Pairing a nanobody loop with the edge of an anti-sigma factor antagonist

The surface covered by this nanobody was the N-terminal strand of a putative bacterial anti-sigma factor antagonist, a short stretch where hydrophobic and charged side chains sit close together. All structures and effects described here were computed, and none was confirmed by experiment.

Target sequence: MELMIERDGARVNIKPEEEIHFDNYKEVEAAIVKEIEAGATEVSLDLSNVTTLYSMTLGMFNKIAAAISEKGGRFVLTNINSDIRKVMKATRLDKIITVR

Starting nanobody: QVQLVESGGGLVQAGGTLKLSCAASGSPFSLYAMAWYRQAPGKQRELVASIDVGGNIEYADSVKGRFTISKDNAENTLYLRMNSLKPEDTAVYYCKALRRIGKVLYGYWGQGTQVTVSS

In silico complex, binder last:
């Protein structure tokens, strides 16, 4: 999938240029994990092109939040729509992931 | 991974001239599209000038005829010569490098250098 990755010191912003589906979510996960392993202390995922979160994507978010938290970092979601905000609240992922 | 460090900022009177430098390390400049951005307090970062990998140059309308961007690939250095400076040019100036590898567009920011133009 097409991604934009911007690095500003230890902060990284990742923007998928398409929807996150069951057949591409692992590419997003791999990109985020790579930045965490490279020393990013804040990783923001820009969901402006994402309208729906599927169960595998929520599982991915939980795993990423745990991994970066172990290093004292923060996982952030940006530009989410109202449906995604409701899902984050219903799953309680908003308790471990910063939503903006 | 490219690291960018800006220098050459400072305090200058209106009508004055400054030359900013952006030194790159870790990767050759020839691989990157390069740009200068600026950010005044309380405003968004805005494009000032850019050079793509092919050498094509663009300027923001507000700086055309006053600013000159140039790139020295042998020295891994990007420059911005700013003439006829105005108080409105006061901002933190940032260097940015862009490179596409496969499906991924990578962007890298410097930490910025302050330019202050007094009236």
């Amino acid at each position: 999938m097409e991604l934009m990755i911007e690095r500003d010191g230890a902060r990284v912003n990742i923007k998928p240029e398409e929807e996150i589906h069951f057949d591409n979510y692992k590419e997003v996960e791999a990109a985020i994990v790579k930045e965490i392993e490279a020393g990013a202390t804040e990783v923001s995922l820009d969901l402006s092109n994402v309208t729906t979160l599927y169960s595998m994507t929520l599982g991915m978010f939980n795993k990423i939040a745990a991994a970066i938290s172990e290093k004292g970092g923060r996982f952030v979601l940006t530009n989410i729509n109202s449906d995604i905000r409701k899902v984050m609240k219903a799953t309680r992922l908003d308790k471990i992931i910063t939503v903006r | 991974q490219v690291q960018l460090v800006e220098s050459g900022g400072g305090l200058v009177q209106a009508g004055g001239t400054l030359k900013l430098s952006c030194a790159a390390s870790g990767s050759p400049f020839s691989l990157y599209a390069m740009a200068w951005y600026r950010q005044a307090p309380g405003k968004q970062r805005e494009l000032v000038a850019s050079i793509d990998v092919g050498g094509n140059i663009e300027y923001a309308d507000s700086v055309k005829g006053r600013f000159t961007i140039s790139k020295d690939n042998a020295e891994n250095t990007l420059y911005l010569r700013m003439n006829s400076l105005k108080p409105e040019d006061t901002a933190v100036y940032y260097c940015k490098a862009l490179r596409r590898i496969g499906k991924v567009l990578y962007g890298y920011w410097g930490q910025g250098t302050q330019v202050t133009v007094s009236s």

Residues are numbered sequentially along each chain, without an antibody numbering scheme. The binder's CDR3 loop lay alongside the target strand, forming backbone hydrogen bonds with target Leu3, Ile5 and Arg7, much as neighbors do in a β-sheet. Binder Lys96 and Arg45 made salt bridges to target Glu6 and Asp8, respectively. Each round mutated the reference, meaning the best design so far.

Round 1. K96R/L105F/Y106K/Y108Q changed the binder's salt-bridge partner for target Glu6, a leucine whose backbone bonded to target Leu3 and Ile5, and the tyrosines resting on target Arg7. Binding was predicted to weaken sharply, and the starting design stayed the reference. No reliable complex emerged. A lysine beside Arg7 may have been repelled, though the mutations cannot be judged separately.

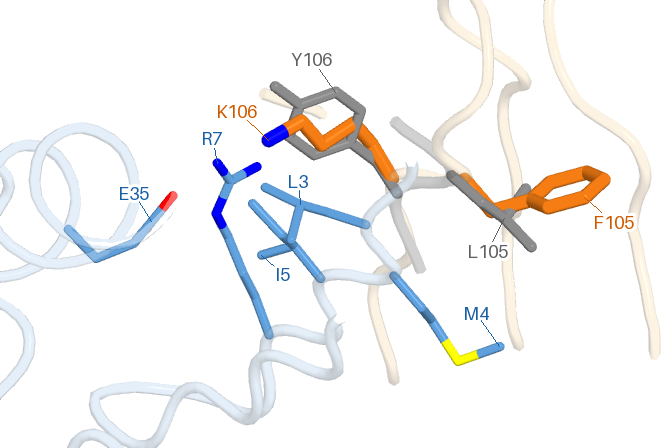
L105F and Y106K overlaid on the earlier pose near target Leu3, Met4, Ile5 and Arg7, with old side chains in gray, new ones in orange and target residues in blue. These views use one predicted model apiece and draw its polar contacts as dashes; the text goes by what most predictions agree on, which may be fewer bonds.

Round 2. L105V/Y106E/G107A/Y108E replaced the same leucine and tyrosines, plus a glycine whose backbone bonded to target Ile5 and Arg7. This set was predicted to strengthen binding greatly and became the reference. Binder Glu106 and Glu108 each formed a salt bridge with Arg7, while Ala107 and Trp109 packed against target Glu6. The backbone pairing survived. Charge complementarity probably helped, as might the greater strand preference of valine over leucine and alanine over glycine.

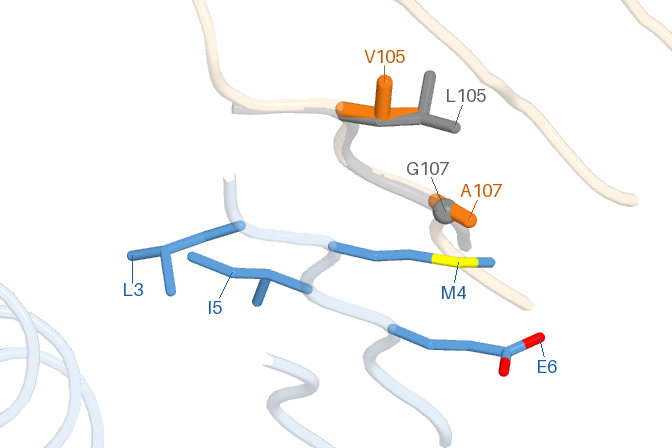
G107A and L105V beside target Leu3, Met4, Ile5 and Glu6.

Round 3. L98A/E106Y/A107G/E108Y shortened a leucine with no consistent target contact and reverted the residues touching target Arg7 and Glu6. The prediction was for much weaker binding. The tyrosines settled on Arg7 again, but the salt bridges and the packing on Glu6 disappeared. Binder Val105 was still present, so it apparently could not sustain the gain in this setting.

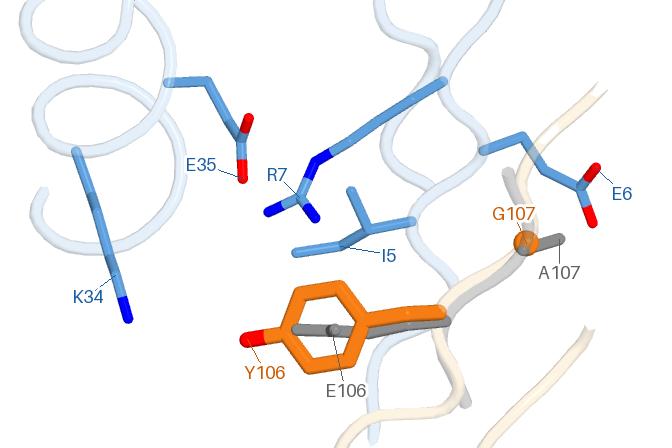
A107G and E106Y with target Ile5, Glu6, Arg7, Lys34 and Glu35.

Round 4. V104I/V105L/E106Y/E108Y enlarged binder Val104, which packed on target Leu3 and Ile5, and the backbone-paired Val105, and swapped out the glutamates at target Arg7. Binding was predicted to weaken. Leu105 reached target Met4, but Ile104 lost Leu3, and the salt bridges to Arg7 and Glu6 were gone. Extra hydrophobic bulk seemed a poor trade for charge pairing.

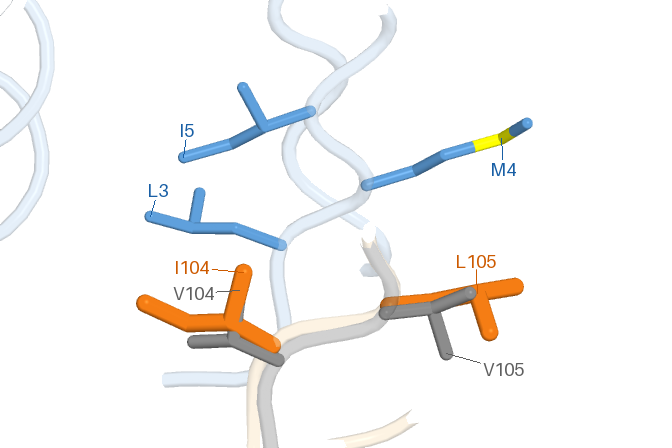
V105L and V104I next to target Leu3, Met4 and Ile5.

Round 5. V104L/E106H/A107V/E108G altered the binder's contacts with target Leu3, Ile5, Glu6 and Arg7 all at once. A large predicted loss of binding followed, with no dependable placement of the nanobody. Removing both acids and introducing a flexible glycine into the paired segment were plausible causes.

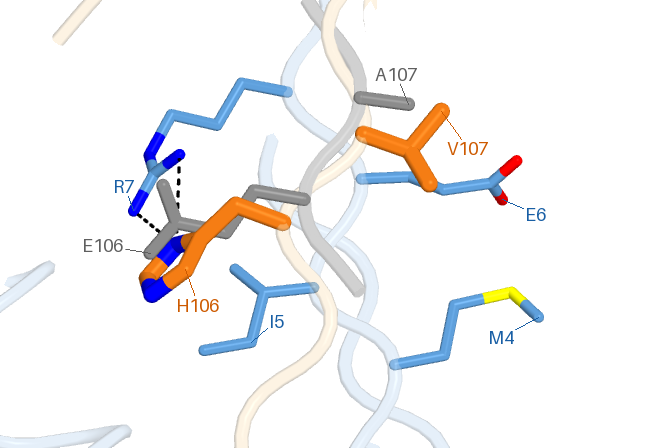
A107V and E106H near target Met4, Ile5, Glu6 and Arg7.

Round 6. V105S/E106K put a small polar residue where binder Val105 paired with the target backbone, and reversed the charge of Glu106, a partner of target Arg7. These mutations were predicted to weaken binding severely, and the pose became uncertain. As in round 1, lysine at 106 would have brought like charges together, and serine also favors strands less than valine does.

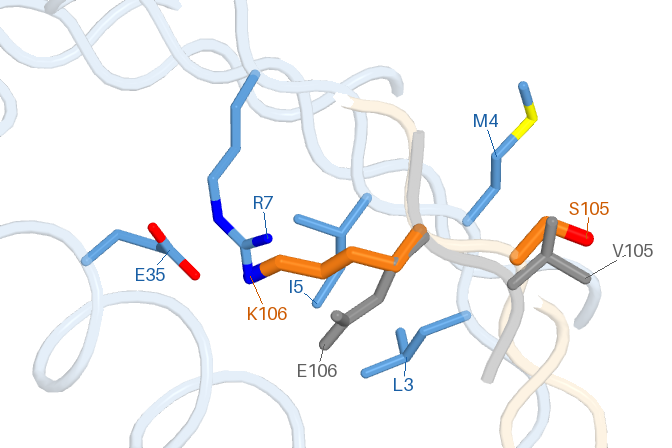
V105S and E106K overlaid on the earlier pose near target Leu3, Met4, Ile5 and Arg7.

Round 7. K103R/V104G/E106L/E108L changed binder Lys103, which lay against target Met1 and Glu2, removed the side chain covering target Leu3 and Ile5, and made both partners of target Arg7 hydrophobic. Predicted binding fell steeply. There was no trustworthy pose to inspect, but giving up hydrophobic cover and charge pairing together probably left too little to hold the loop.

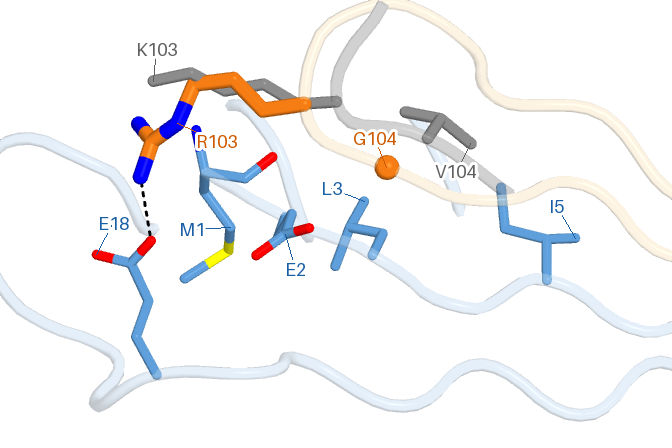
K103R and V104G with target Met1, Glu2, Leu3, Ile5 and Glu18.

Round 8. V104P/E108D placed proline at the binder's contact with target Leu3 and Ile5, and shortened an acid paired with target Arg7. Binding was predicted to become far weaker, without a well-defined complex. The charge was unchanged, which suggested a problem of shape: proline distorts strands, and aspartate has less reach than glutamate.

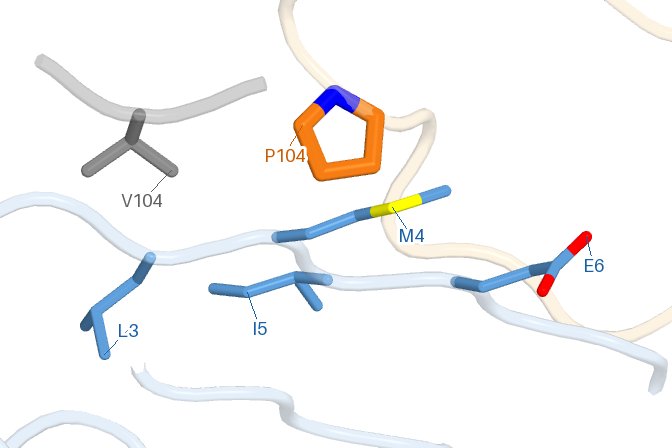
V104P overlaid on the earlier pose beside target Leu3, Met4, Ile5 and Glu6.

Round 9. V105L/A107G reverted two backbone-paired binder residues, of which Ala107 also touched target Glu6. The pair was predicted to weaken binding. Backbone bonds held and Leu105 touched target Met4, but neither Gly107 nor Trp109 packed on Glu6. Since the glutamates were retained, Val105, Ala107 or both had evidently added something of their own.

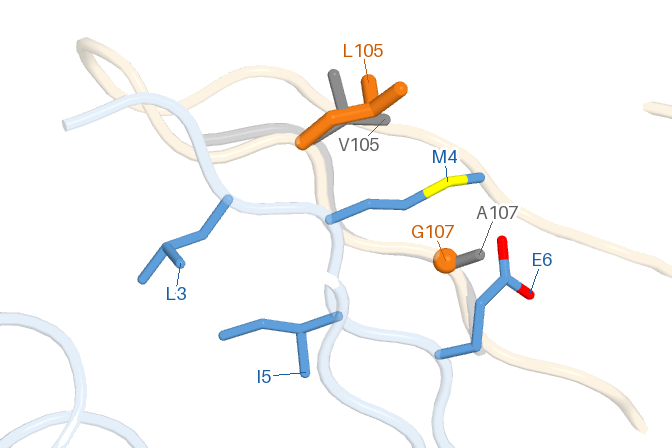
V105L and A107G alongside target Leu3, Met4, Ile5 and Glu6.

Round 10. E106Q/E108S changed only the binder's salt-bridge partners for target Arg7, making both neutral but still polar. Computed binding weakened greatly. Gln106 hydrogen-bonded to Arg7, Ser108 only grazed it, and the bridge from binder Lys96 to target Glu6 was lost. This was the clearest evidence that the glutamates mattered as a pair, probably through charge and reach.

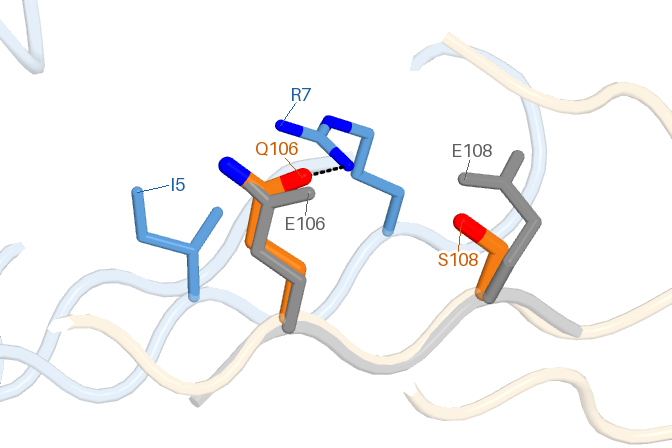
E106Q and E108S with target Ile5 and Arg7.

Round 11. K96R/V105K/E106N/E108D changed the binder's partner for target Glu6, put a charge on the backbone-paired position 105 and shortened both partners of target Arg7. The result was a heavy predicted loss of binding and no convincing pose. Asparagine and aspartate may have been too short for Arg7, and both are poor strand formers.

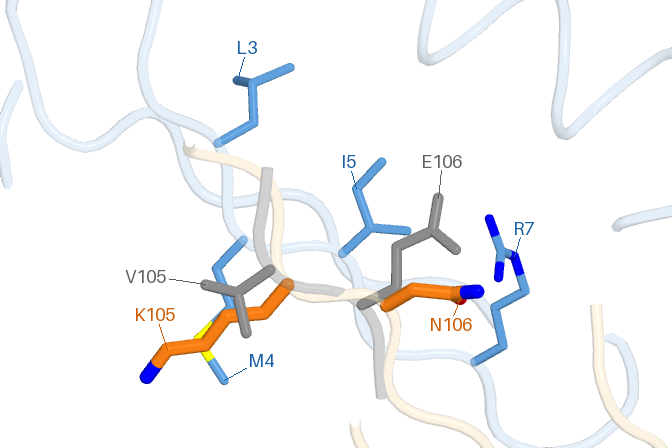
V105K and E106N overlaid on the earlier pose near target Leu3, Met4, Ile5 and Arg7.

Round 12. K103I/V105D/E106Q/A107P replaced three binder residues whose backbones bonded to the target strand, along with a glutamate bridging to target Arg7. Here the modelled binding weakened drastically, and the nanobody found no clear position. Proline was a likely contributor, because it lacks the amide hydrogen that position 107 would need for strand pairing.

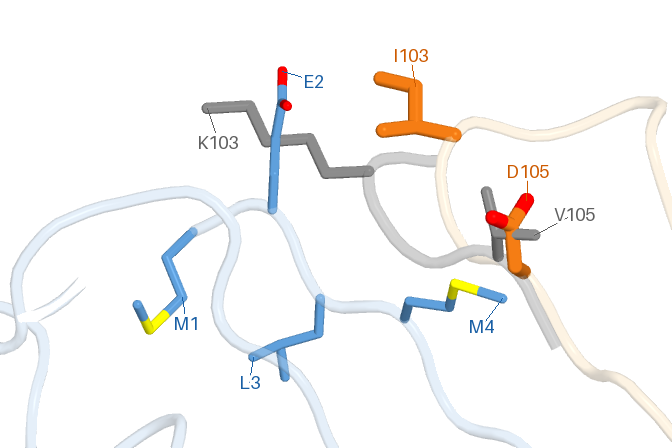
V105D and K103I overlaid on the earlier pose beside target Met1, Glu2, Leu3 and Met4.

Round 13. K103R/V105A/E106H/E108I changed the lysine against target Met1 and Glu2, trimmed the backbone-paired Val105 and replaced the glutamates at target Arg7. Weaker binding was predicted. Binder Arg103 gained a salt bridge to target Glu18, and Ala105 touched target Met4. His106 hydrogen-bonded to Arg7 and Ile108 packed on it, but these contacts apparently could not offset the lost salt bridges to Arg7 and Glu6.

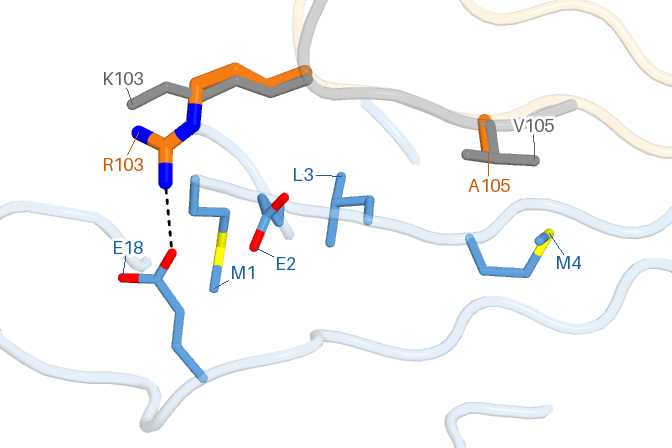
K103R and V105A with target Met1, Glu2, Leu3, Met4 and Glu18.

Round 14. V104A/E106L/A107M/E108R shrank the binder side chain on target Leu3 and Ile5, lengthened the one on target Glu6, and gave target Arg7 a leucine and an arginine in place of its acids. The combination was predicted to weaken binding greatly, leaving the pose unresolved. Repulsion between the arginines was a reasonable suspect, though no single mutation could be blamed.

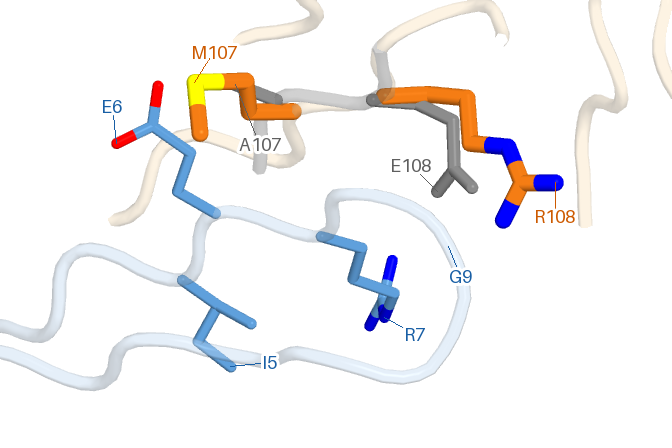
A107M and E108R overlaid on the earlier pose near target Ile5, Glu6, Arg7 and Gly9.

Round 15. V104T/V105L/E106Y/A107G put a polar residue of valine's shape against target Leu3 and Ile5, and reverted the next three binder positions, including contacts with target Arg7 and Glu6. Predicted binding declined. Thr104 kept the valine's contacts and Leu105 touched target Met4, so the likelier costs were the missing salt bridge from position 106 and the lost packing on Glu6.

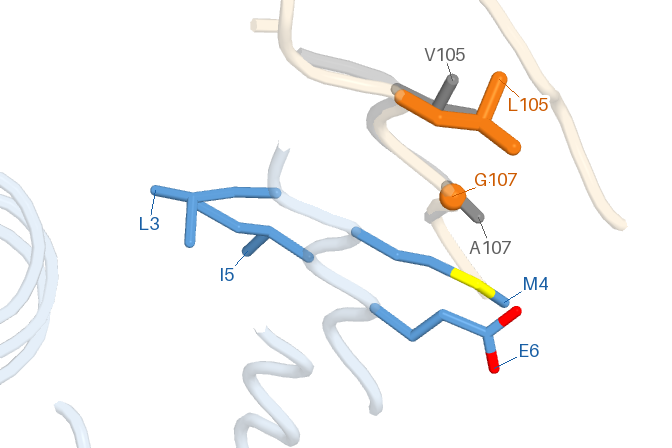
V105L and A107G against target Leu3, Met4, Ile5 and Glu6.

Round 16. K103R/A107M lengthened the binder side chains touching target Met1 and Glu2 at one end and target Glu6 further along. The pair was predicted to strengthen binding and became the new reference. Arg103 kept the lysine's contacts, while Met107 lay across both target Met4 and Glu6, although binder Lys96 lost its salt bridge. The added packing was a plausible cause, but neither mutation was tested alone. Each had appeared in rejected designs, always without the glutamate pair.

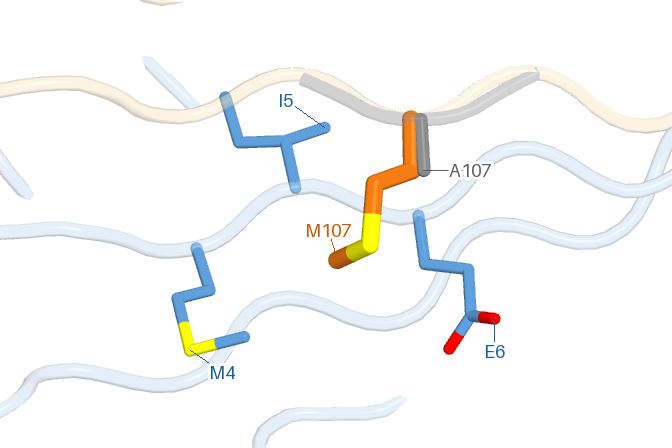
A107M beside target Met4, Ile5 and Glu6.

Round 17. M107G/E108Y removed the binder side chain spanning target Met4 and Glu6 and exchanged an acid at target Arg7 for tyrosine. Binding was predicted to weaken substantially, so the reference stood. Tyr108 hydrogen-bonded to Arg7, binder Lys96 regained Glu6 and Val105 touched Met4. That apparently did not repay the lost salt bridge from position 108 and the packing lost at binder positions 1, 104, 107 and 109.

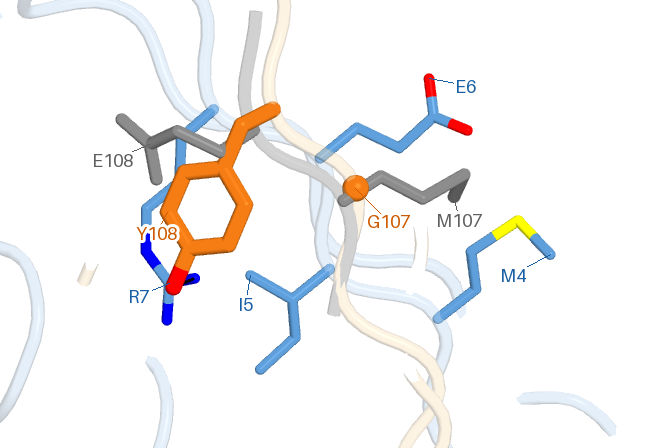
M107G and E108Y with target Met4, Ile5, Glu6 and Arg7.

The best design was the one from round 16, carrying K103R/L105V/Y106E/G107M/Y108E relative to the start. Its interface was modelled with confidence, and it was predicted to bind far more strongly than the starting nanobody.

Final nanobody: QVQLVESGGGLVQAGGTLKLSCAASGSPFSLYAMAWYRQAPGKQRELVASIDVGGNIEYADSVKGRFTISKDNAENTLYLRMNSLKPEDTAVYYCKALRRIGRVVEMEWGQGTQVTVSS

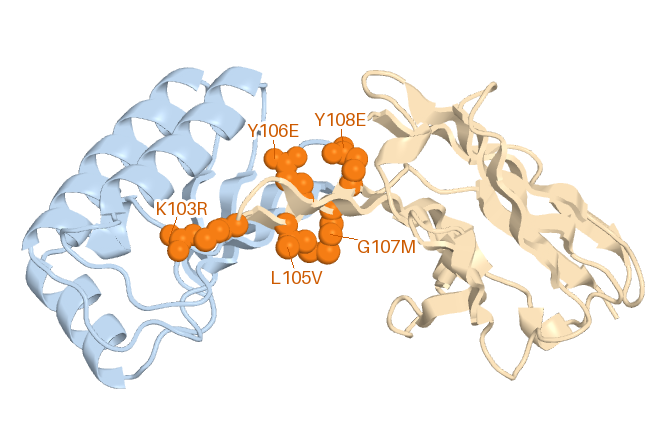
The whole final complex, with the target in pale blue, the binder in pale orange and the side chains that differ from the start as orange spheres.

For this target, the predictions favor a CDR3 that pairs as a strand with target Leu3, Ile5 and Arg7, through the backbone of binder positions 103, 105, 107 and 109. They favor glutamates at both 106 and 108 around target Arg7, and a long, flexible hydrophobic side chain at 107 across target Met4 and Glu6. The best design also had valine at 104 covering target Leu3 and Ile5, valine at 105, and arginine at 103 by target Met1 and Glu2, though their individual contributions remain unresolved. In the framework, Trp109 rested on target Glu6 and Asp8, and Arg45 paired with Asp8, while the Lys96 salt bridge appeared dispensable.

The predictions argue against positive charge facing Arg7, neutral replacements for the glutamates, and proline or glycine within the paired segment. Because mutations always came in groups, these preferences are firmer for the combinations than for any single residue.